# Designing a nanobody against a Lactococcus helix-turn-helix protein

The target is a helix-turn-helix domain-containing protein from Lactococcus, possibly just one domain of it. The binder is a 123-residue nanobody, numbered sequentially rather than by an antibody scheme.

Target: MKKTKLQIMREKAGYDIGELADIVSPLIEKTVVKGLRFDQINALTIMYEFGHIKFNDDLLKVYAQALGCSVDELVEEE

Starting nanobody: QVQLVESGGGLVQAGGSLRLSCAASGRTIPPDFMGWFRQAPGKERESVAAIIDLDDRIHYADSVKGRFTISRDNSKNTVYLQMNSLKPEDTAVYYCAADQFSSRTGIVDEMYWGQGTQVTVSS

The two are predicted to dock like this:
């Protein structure tokens, strides 16, 4: 199974999934998608990494900011 | 509405094994996501293992890779966590989690959680 762009960029940044969720947590509070608990963000990160669900635009920006990359680097082709 | 019932926790010596079970009831359609999370006292809650799409995709936390195995019995809507080579740092309350994600939002706001089962690993 092909790695998602999220997995590639997470591994490049040197974070495991839990560490990424920890970085995402405070950033998500500054968006319209707020009020998520850490365990929900951890589960969300897993699901994005495995391609189970699609990013919405707000979350895409949050993950790009957390990883120090551009939004374009996380967007999957079709 | 899904109800999750965990079992199989307990006290075990370091190096030992336990098998946790989580039965999902209250729905006829199996959940798309089932997994295990754990929380030790005073520590952050973390994912342990998850299974998506009926065993096609399996996630393990780095700390448990090679020691824990997640599996699913589709005929019983049950997910299992086989825990081998247990260490004292595995001591935690283990929670089963399940979700039937729609494709719409990308927001995890309808996850179902069990009550938790205590796993204690003594040295």
């Amino acid at each position: 199974m092909k790695k998602t762009k999220l997995q590639i960029m997470r591994e490049k940044a040197g974070y495991d999934i839990g560490e990424l969720a920890d970085i995402v947590s405070p950033l998500i509070e500054k968006t319209v998608v707020k009020g998520l608990r850490f365990d929900q963000i951890n589960a969300l990160t897993i699901m994005y990494e495995f391609g189970h669900i699609k990013f919405n635009d707000d979350l895409l920006k949050v993950y790009a900011q957390a990883l120090g990359c551009s939004v374009d680097e996380l967007v999957e082709e079709e | 509405q899904v109800q999750l019932v965990e079992s199989g926790g307990g006290l075990v010596q370091a190096g030992g094994s336990l098998r946790l079970s989580c039965a999902a009831s209250g729905r006829t359609i199996p959940p798309d996501f089932m997994g295990w999370f754990r929380q030790a006292p005073g520590k952050e809650r973390e994912s342990v293992a998850a299974i998506i799409d009926l065993d096609d995709r399996i996630h393990y936390a780095d700390s448990v890779k090679g020691r824990f195995t997640i599996s699913r019995d589709n005929s019983k809507n049950t997910v299992y966590l086989q825990m081998n080579s247990l260490k004292p740092e595995d001591t935690a309350v283990y929670y089963c989690a399940a979700d039937q994600f729609s494709s719409r939002t990308g927001i995890v706001d309808e996850m179902y959680w069990g009550q938790g089962t205590q796993v204690t690993v003594s040295s």

The site centers on a largely helical stretch of the target, from Asp39 to Phe50, and the loop residue His52. The nanobody meets it with all three binding loops (CDR1, CDR2 and CDR3) and part of its framework. Structures and binding effects here are model predictions, so experiments might show something different.

Each design makes one or more swaps in the running best, initially the starting nanobody.

## D53L/D99Y/V108E

According to the prediction, D53L/D99Y/V108E makes the binder worse at holding the target. In CDR3, Val108 normally rests against target Leu44, an unwelcoming neighbor for a charged glutamate. The binder's two aspartates have little or no contact to lose. The model cannot place this variant reliably, and no single swap can be blamed.

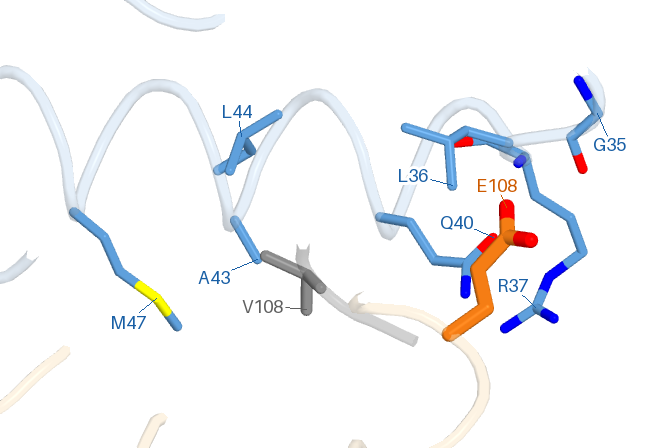
V108E laid onto the earlier pose near target Leu44 and Met47, with the old side chain gray, the new one orange and target residues blue. Each close-up shows one of several predicted models, with close polar atoms joined by dashes; the discussion ignores those that don't recur across predictions.

## F33A/R57Y/I58A

In the F33A/R57Y/I58A variant, the predicted bond with the target is weaker than in the running best. Phe33 in CDR1 covers target Met47. In CDR2, Arg57 lies against target Met1 and Phe50 and hydrogen-bonds to the latter's backbone, while Ile58 only grazes it. Alanine offers less packing surface and tyrosine lacks arginine's charge, but the variant's pose is too uncertain to show what matters.

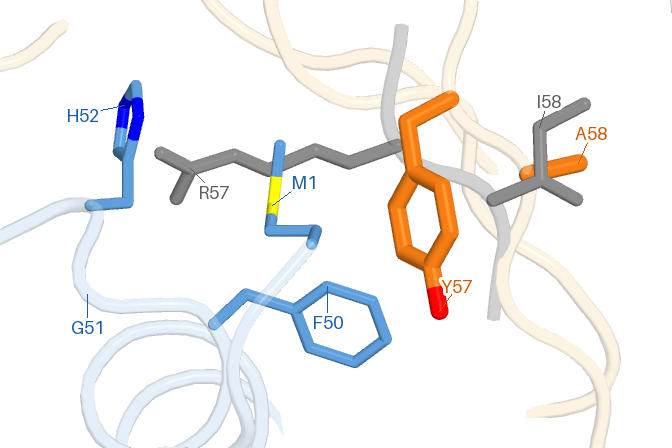
R57Y and I58A laid onto the earlier pose beside target Met1, Phe50 and His52.

## F101L/G106L

The F101L/G106L change is predicted to be about neutral for binding, so the running best stays. Both positions are in CDR3: Phe101 brushes target His52, and the backbone of Gly106 hydrogen-bonds to target Tyr48. Leucine could in principle keep a backbone bond, though no dependable pose emerges to confirm it.

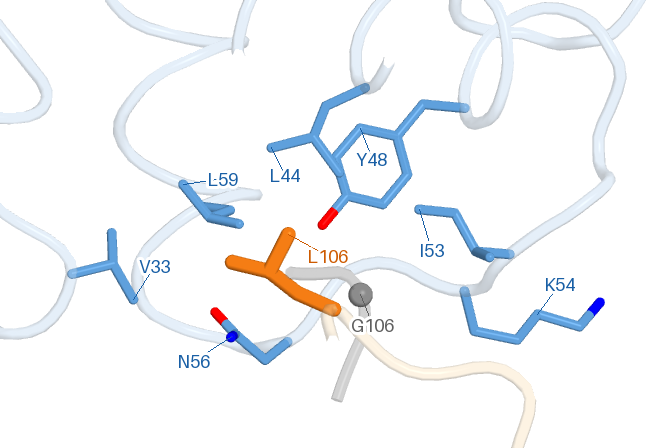
G106L among target Val33, Leu44, Tyr48 and Ile53.

## D32N/D53F

Per the model, D32N/D53F probably lowers affinity for the target. Asp32 in CDR1 sits against target His52, and Asp53 in CDR2 is just within reach of it. Both swaps remove a negative charge near that histidine, a possible cost, but the variant's placement is unresolved.

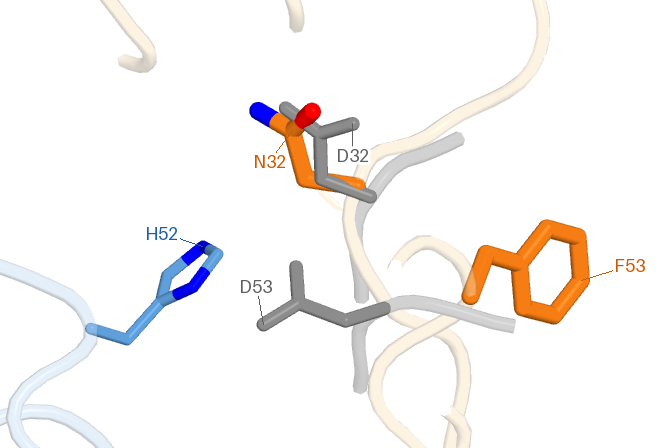
D32N and D53F laid onto the earlier pose next to target His52.

## F101L/G106M

According to the prediction, F101L/G106M leaves the binder about as good at holding the target, and the running best is unchanged. Flexible methionine now replaces the glycine that bonds to target Tyr48. Again there is no trustworthy pose, and no sign that a greasy side chain here adds anything.

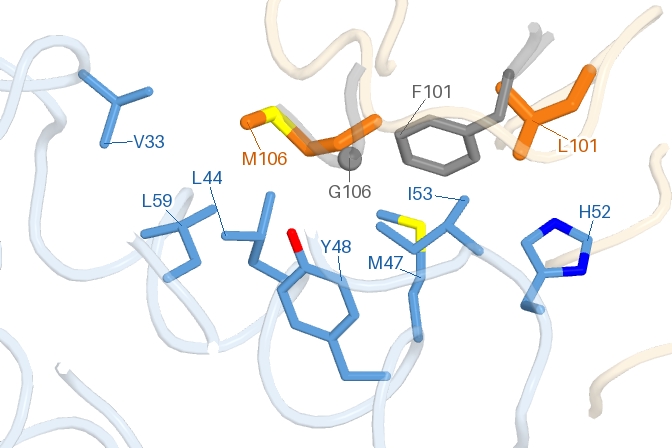
G106M and F101L with target Leu44, Met47, Tyr48 and His52.

## I52S/H59Y

In the I52S/H59Y variant, the modelled bond with the target is stronger, making this the running best. In CDR2, Ser52 keeps isoleucine's contact with target Phe50 and trades packing against target His52 for a hydrogen bond. Tyr59 meets target Ile17, Ile46 and Phe50 as histidine did, but with a larger ring that plausibly suits these nonpolar neighbors.

Binder Phe33 and Ala50 also gain contact with target Phe50, so the pair may let the surfaces fit more closely.

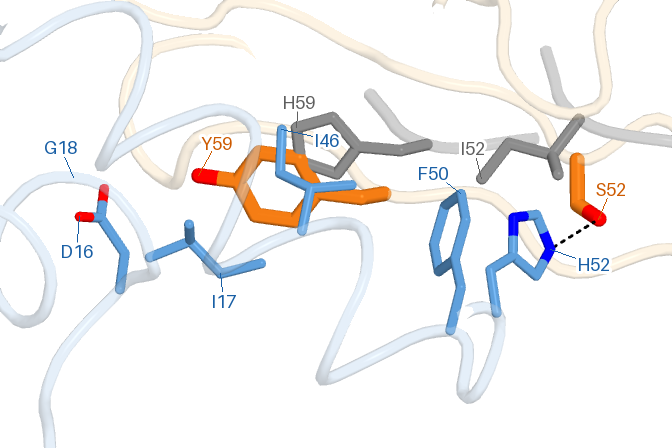
H59Y and I52S around target Ile17, Ile46, Phe50 and His52.

## R57F

The R57F change is predicted to hurt binding badly. In the running best, Arg57 lies along target Met1 and Phe50 and hydrogen-bonds to the backbone of target Lys2 and Phe50. Phenylalanine's side chain cannot make such bonds, a likely reason for the drop, although the model finds no firm pose.

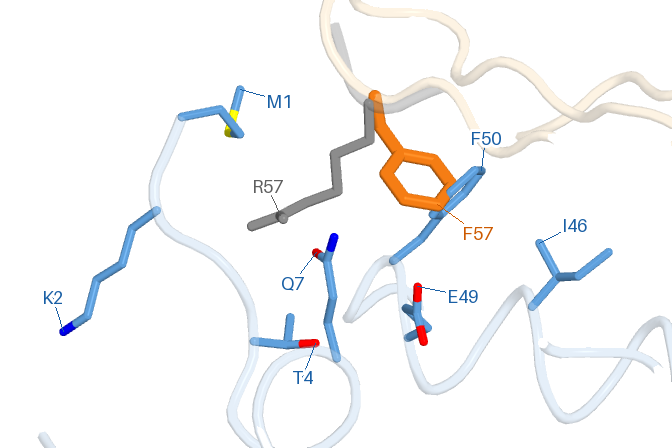
R57F laid onto the earlier pose near target Met1, Lys2 and Phe50.

## R57Y

Per the model, R57Y probably lowers affinity sharply, and its pose is also uncertain. Tyrosine adds a hydroxyl to the ring, but that seems a poor substitute for arginine's flexible reach and charged tip, which can donate hydrogen bonds to several target backbone carbonyls.

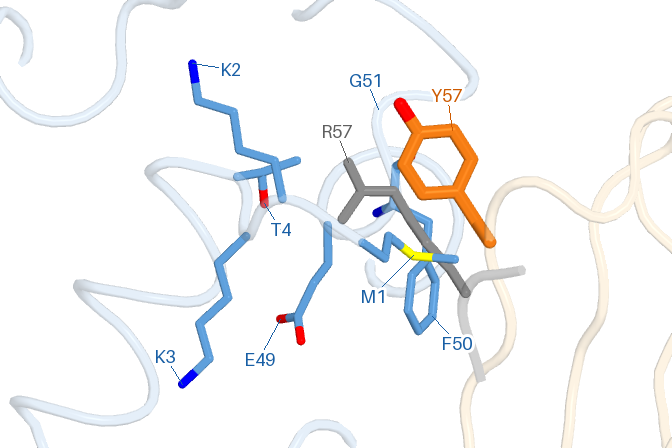
R57Y beside target Met1, Lys2, Glu49 and Phe50.

## F33L

According to the prediction, F33L makes the binder better at holding the target, and it joins the running best. Phe33 touches target Ile46, Met47 and Phe50, and leucine keeps the latter two. Binder Phe101 also picks up target Ile53. A smaller side chain that is still hydrophobic may simply fit this patch more comfortably.

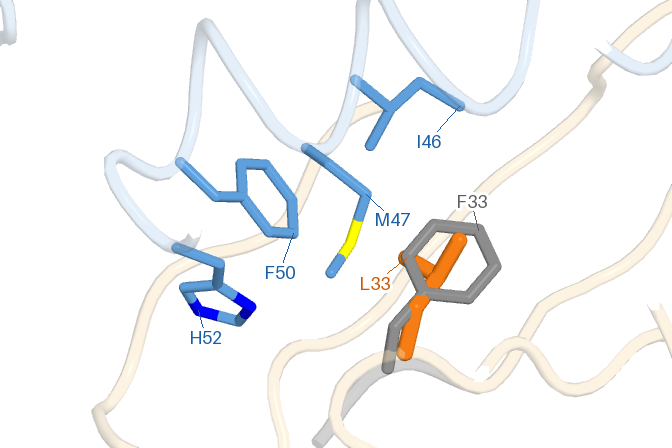
F33L facing target Ile46, Met47, Phe50 and His52.

## D53L

In the D53L variant, the predicted bond with the target is weaker than in the running best. Neither side chain makes lasting contact, so the effect looks indirect, perhaps through the shape of CDR2. Binder Asp55 gains a hydrogen bond to target His52, but binder Leu33 leaves target Phe50, and framework Phe37 and Glu44 lose target Ala43 and Phe38, respectively.

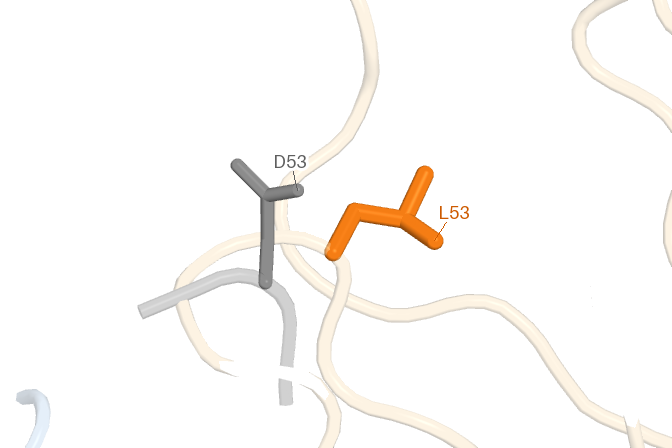
D53L, with no target residue close enough to be drawn.

## L54S/I107Y/D109Y

The L54S/I107Y/D109Y change helps predicted binding, and all three swaps carry forward. In CDR2, Ser54 gives up leucine's contact with target His52. In CDR3, Tyr107 meets target Asn56 where isoleucine met target Val33, and Tyr109 reaches target Leu44 where aspartate had no steady partner. Binder Glu110 gains a hydrogen bond to target Gln40.

Replacing a charge near a hydrophobic surface makes chemical sense, but the swaps share the credit.

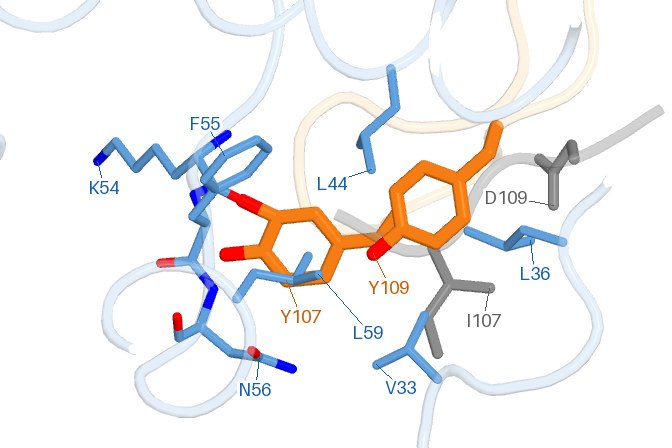
I107Y and D109Y near target Val33, Leu44 and Asn56.

## R57Y/Y109N

Per the model, R57Y/Y109N probably lowers affinity a great deal. The binder shifts, and Tyr57 settles against target Ile46, Glu49 and Phe50, hydrogen-bonding to Glu49 instead of the Lys2 backbone. Asn109 loses target Leu44, and binder Ala50 and Tyr59 come off target Phe50. Since R57Y is already very costly alone, this says little about asparagine.

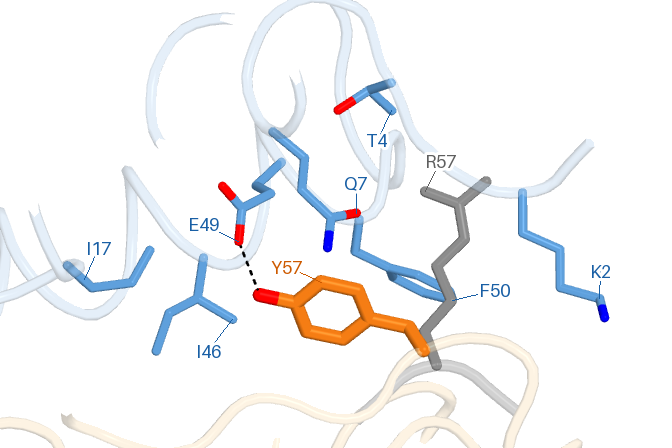
R57Y among target Lys2, Ile46, Glu49 and Phe50.

## I29S/Y109Q

According to the prediction, I29S/Y109Q makes the binder better at holding the target, and it becomes the running best. Position 29 in CDR1 has no steady contact before or after. Gln109 lies against target Met47 in place of tyrosine's contact with Leu44. Binder Met111 also reaches Met47, and the Tyr107 backbone bonds to target Tyr48, while binder Glu110 loses a salt bridge to target Arg37.

Slimmer glutamine may let CDR3 seat better, though an indirect effect of Ser29 cannot be excluded.

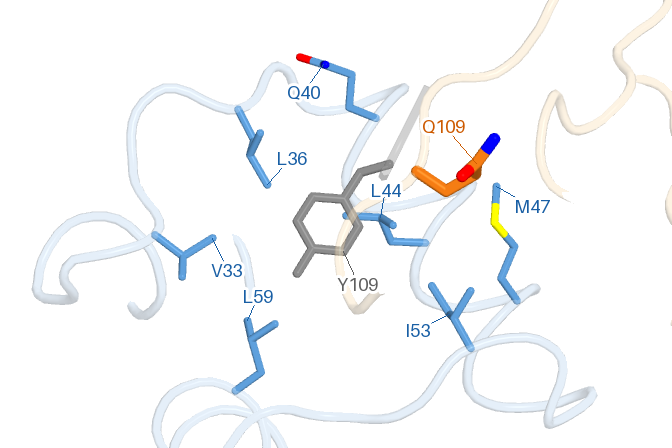
Y109Q beside target Leu44, Met47 and Ile53.

## Q109Y/M111E

In the Q109Y/M111E variant, the modelled bond with the target is far weaker than in the running best. Tyr109 touches target Leu44 and Met47, but Glu111 abandons methionine's packing on target Ala43 and Met47 for a salt bridge with target Arg37. The binder's Tyr107 backbone bond also goes. The new charge pair apparently cannot make up for these losses.

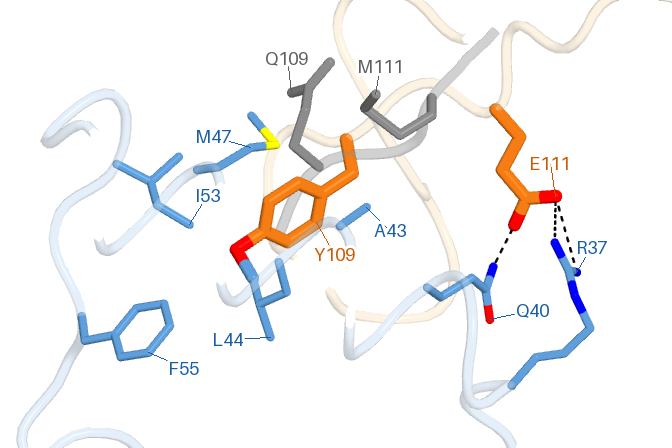
Q109Y and M111E with target Arg37, Ala43, Leu44 and Met47.

## Y59D

The Y59D change hurts predicted binding severely. Binder Tyr59 rests against target Ile17 and Phe50 and hydrogen-bonds to the Ile17 backbone. Aspartate is short and brings a negative charge to this nonpolar patch, with target Asp16 and Glu49 nearby. That mismatch is a likely cause, though the variant has no reliable pose.

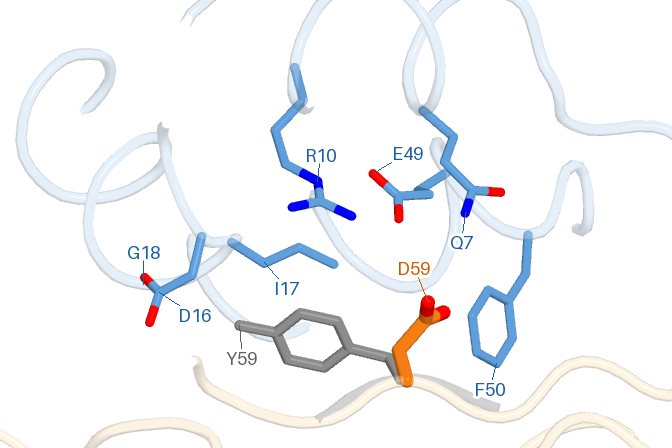
Y59D laid onto the earlier pose near target Asp16, Ile17, Glu49 and Phe50.

## I58T/Y59D

Per the model, I58T/Y59D probably cuts affinity steeply, and the pose remains unsettled. Binder Ile58 only skims target Phe50, and making it a polar threonine does not offset the loss of the neighboring tyrosine.

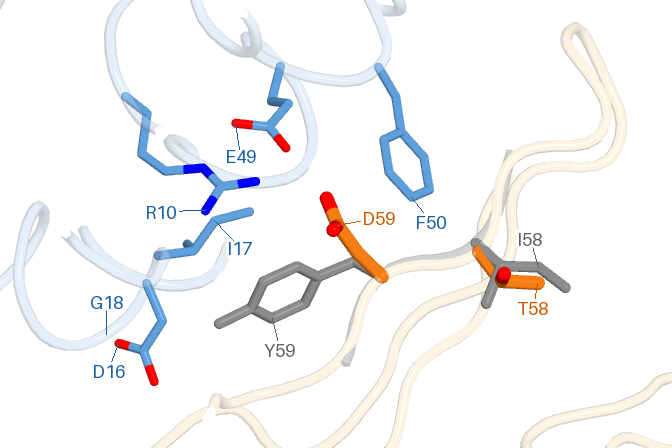
Y59D and I58T laid onto the earlier pose by target Ile17 and Phe50.

## Y59D/D99M

According to the prediction, Y59D/D99M makes the binder much worse at holding the target. Asp99 in CDR3 sits at the fringe of target Met47 and His52, where methionine could conceivably add packing. No clear pose shows that, and Y59D alone could account for the result.

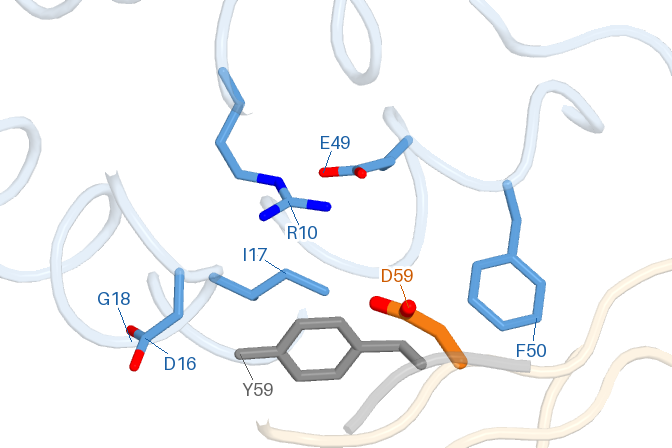
Y59D near target Arg10, Ile17 and Phe50.

## Y59D/D99M/M111E

In the Y59D/D99M/M111E variant, the predicted bond with the target is far weaker than in the running best. The binder shifts: Asp59 touches target Ile46 and Phe50 but loses Ile17, and Met99 meets target Ala43. Glu111 pairs with target Arg37 and hydrogen-bonds to Gln40, yet also approaches the like-charged target Asp39. Binder Leu33 slips off target Phe50, so the new polar contacts appear to come at the expense of central packing.

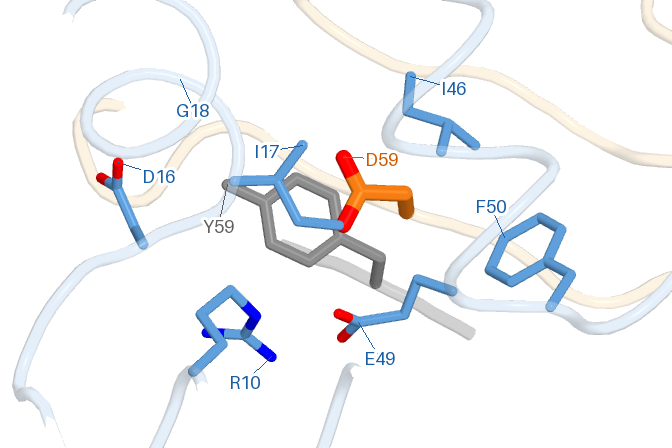
Y59D beside target Ile17, Ile46 and Phe50.

## D99M/Q109Y

The D99M/Q109Y change is predicted to hurt binding greatly. Met99 reaches target Ala43, while Tyr109 leaves target Met47 for Gln40, Ala43 and Leu44, bonding to the Gln40 backbone. Binder Asp32 loses its hydrogen bond to target His52, and framework Phe37 loses target Ile46. Tyr109 belonged to an earlier running best, so the trouble may lie in Met99 or in crowding between the two.

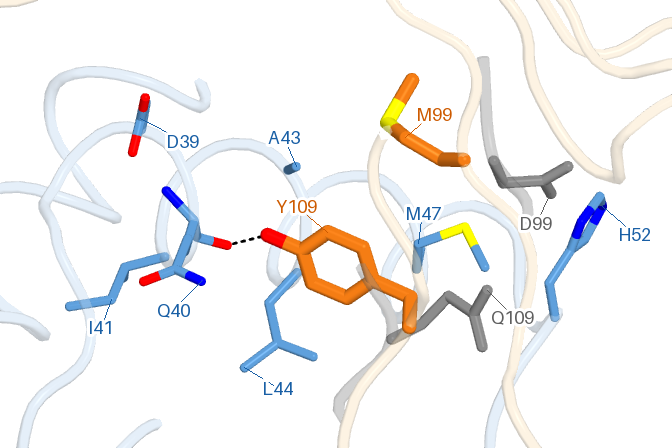
Q109Y and D99M around target Gln40, Ala43, Leu44 and Met47.

## What this target wants from a binder

The best design overall is the one reached with I29S/Y109Q, which differs from the start by I29S/F33L/I52S/L54S/H59Y/I107Y/D109Q. It is predicted to bind far better than the starting nanobody, and the model is confident in its interface.

Final nanobody: QVQLVESGGGLVQAGGSLRLSCAASGRTSPPDLMGWFRQAPGKERESVAAISDSDDRIYYADSVKGRFTISRDNSKNTVYLQMNSLKPEDTAVYYCAADQFSSRTGYVQEMYWGQGTQVTVSS

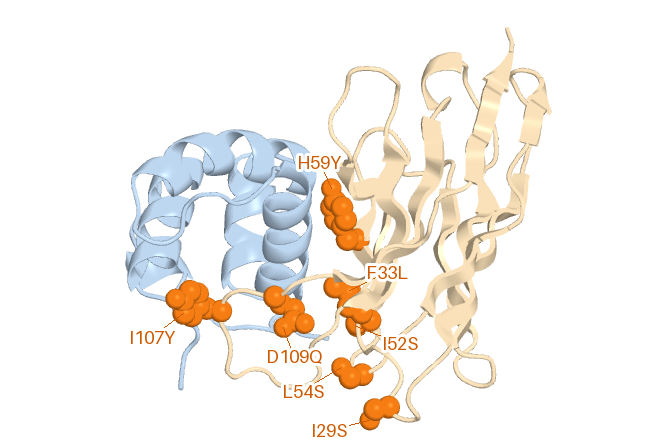
The final complex, with the target pale blue, the binder pale orange and side chains that differ from the start as orange spheres.

The predictions favor covering target Ile46, Met47 and Phe50 with well-fitting, mostly nonpolar side chains, flanked by hydrogen bonds to the target's backbone. Single swaps give the clearest evidence: arginine at binder position 57 for the backbone of target Lys2 and Phe50, tyrosine at 59 for target Ile17 and Phe50, and leucine rather than phenylalanine at 33.

Combined swaps more tentatively favor a small serine at 52, tyrosine at 107, and glutamine at 109 with methionine at 111 against target Met47. Binder Asp32 bonds to target His52. The framework, never varied, contributes Phe37 against the target helix, and Arg45 and Trp113 at target Asp39.

The predictions argue against aromatic rings at binder position 57, aspartate at 59 and leucine for Asp53, even though that residue makes no steady contact. Glutamate at 111 and methionine at 99 also look unpromising, although neither is tested alone.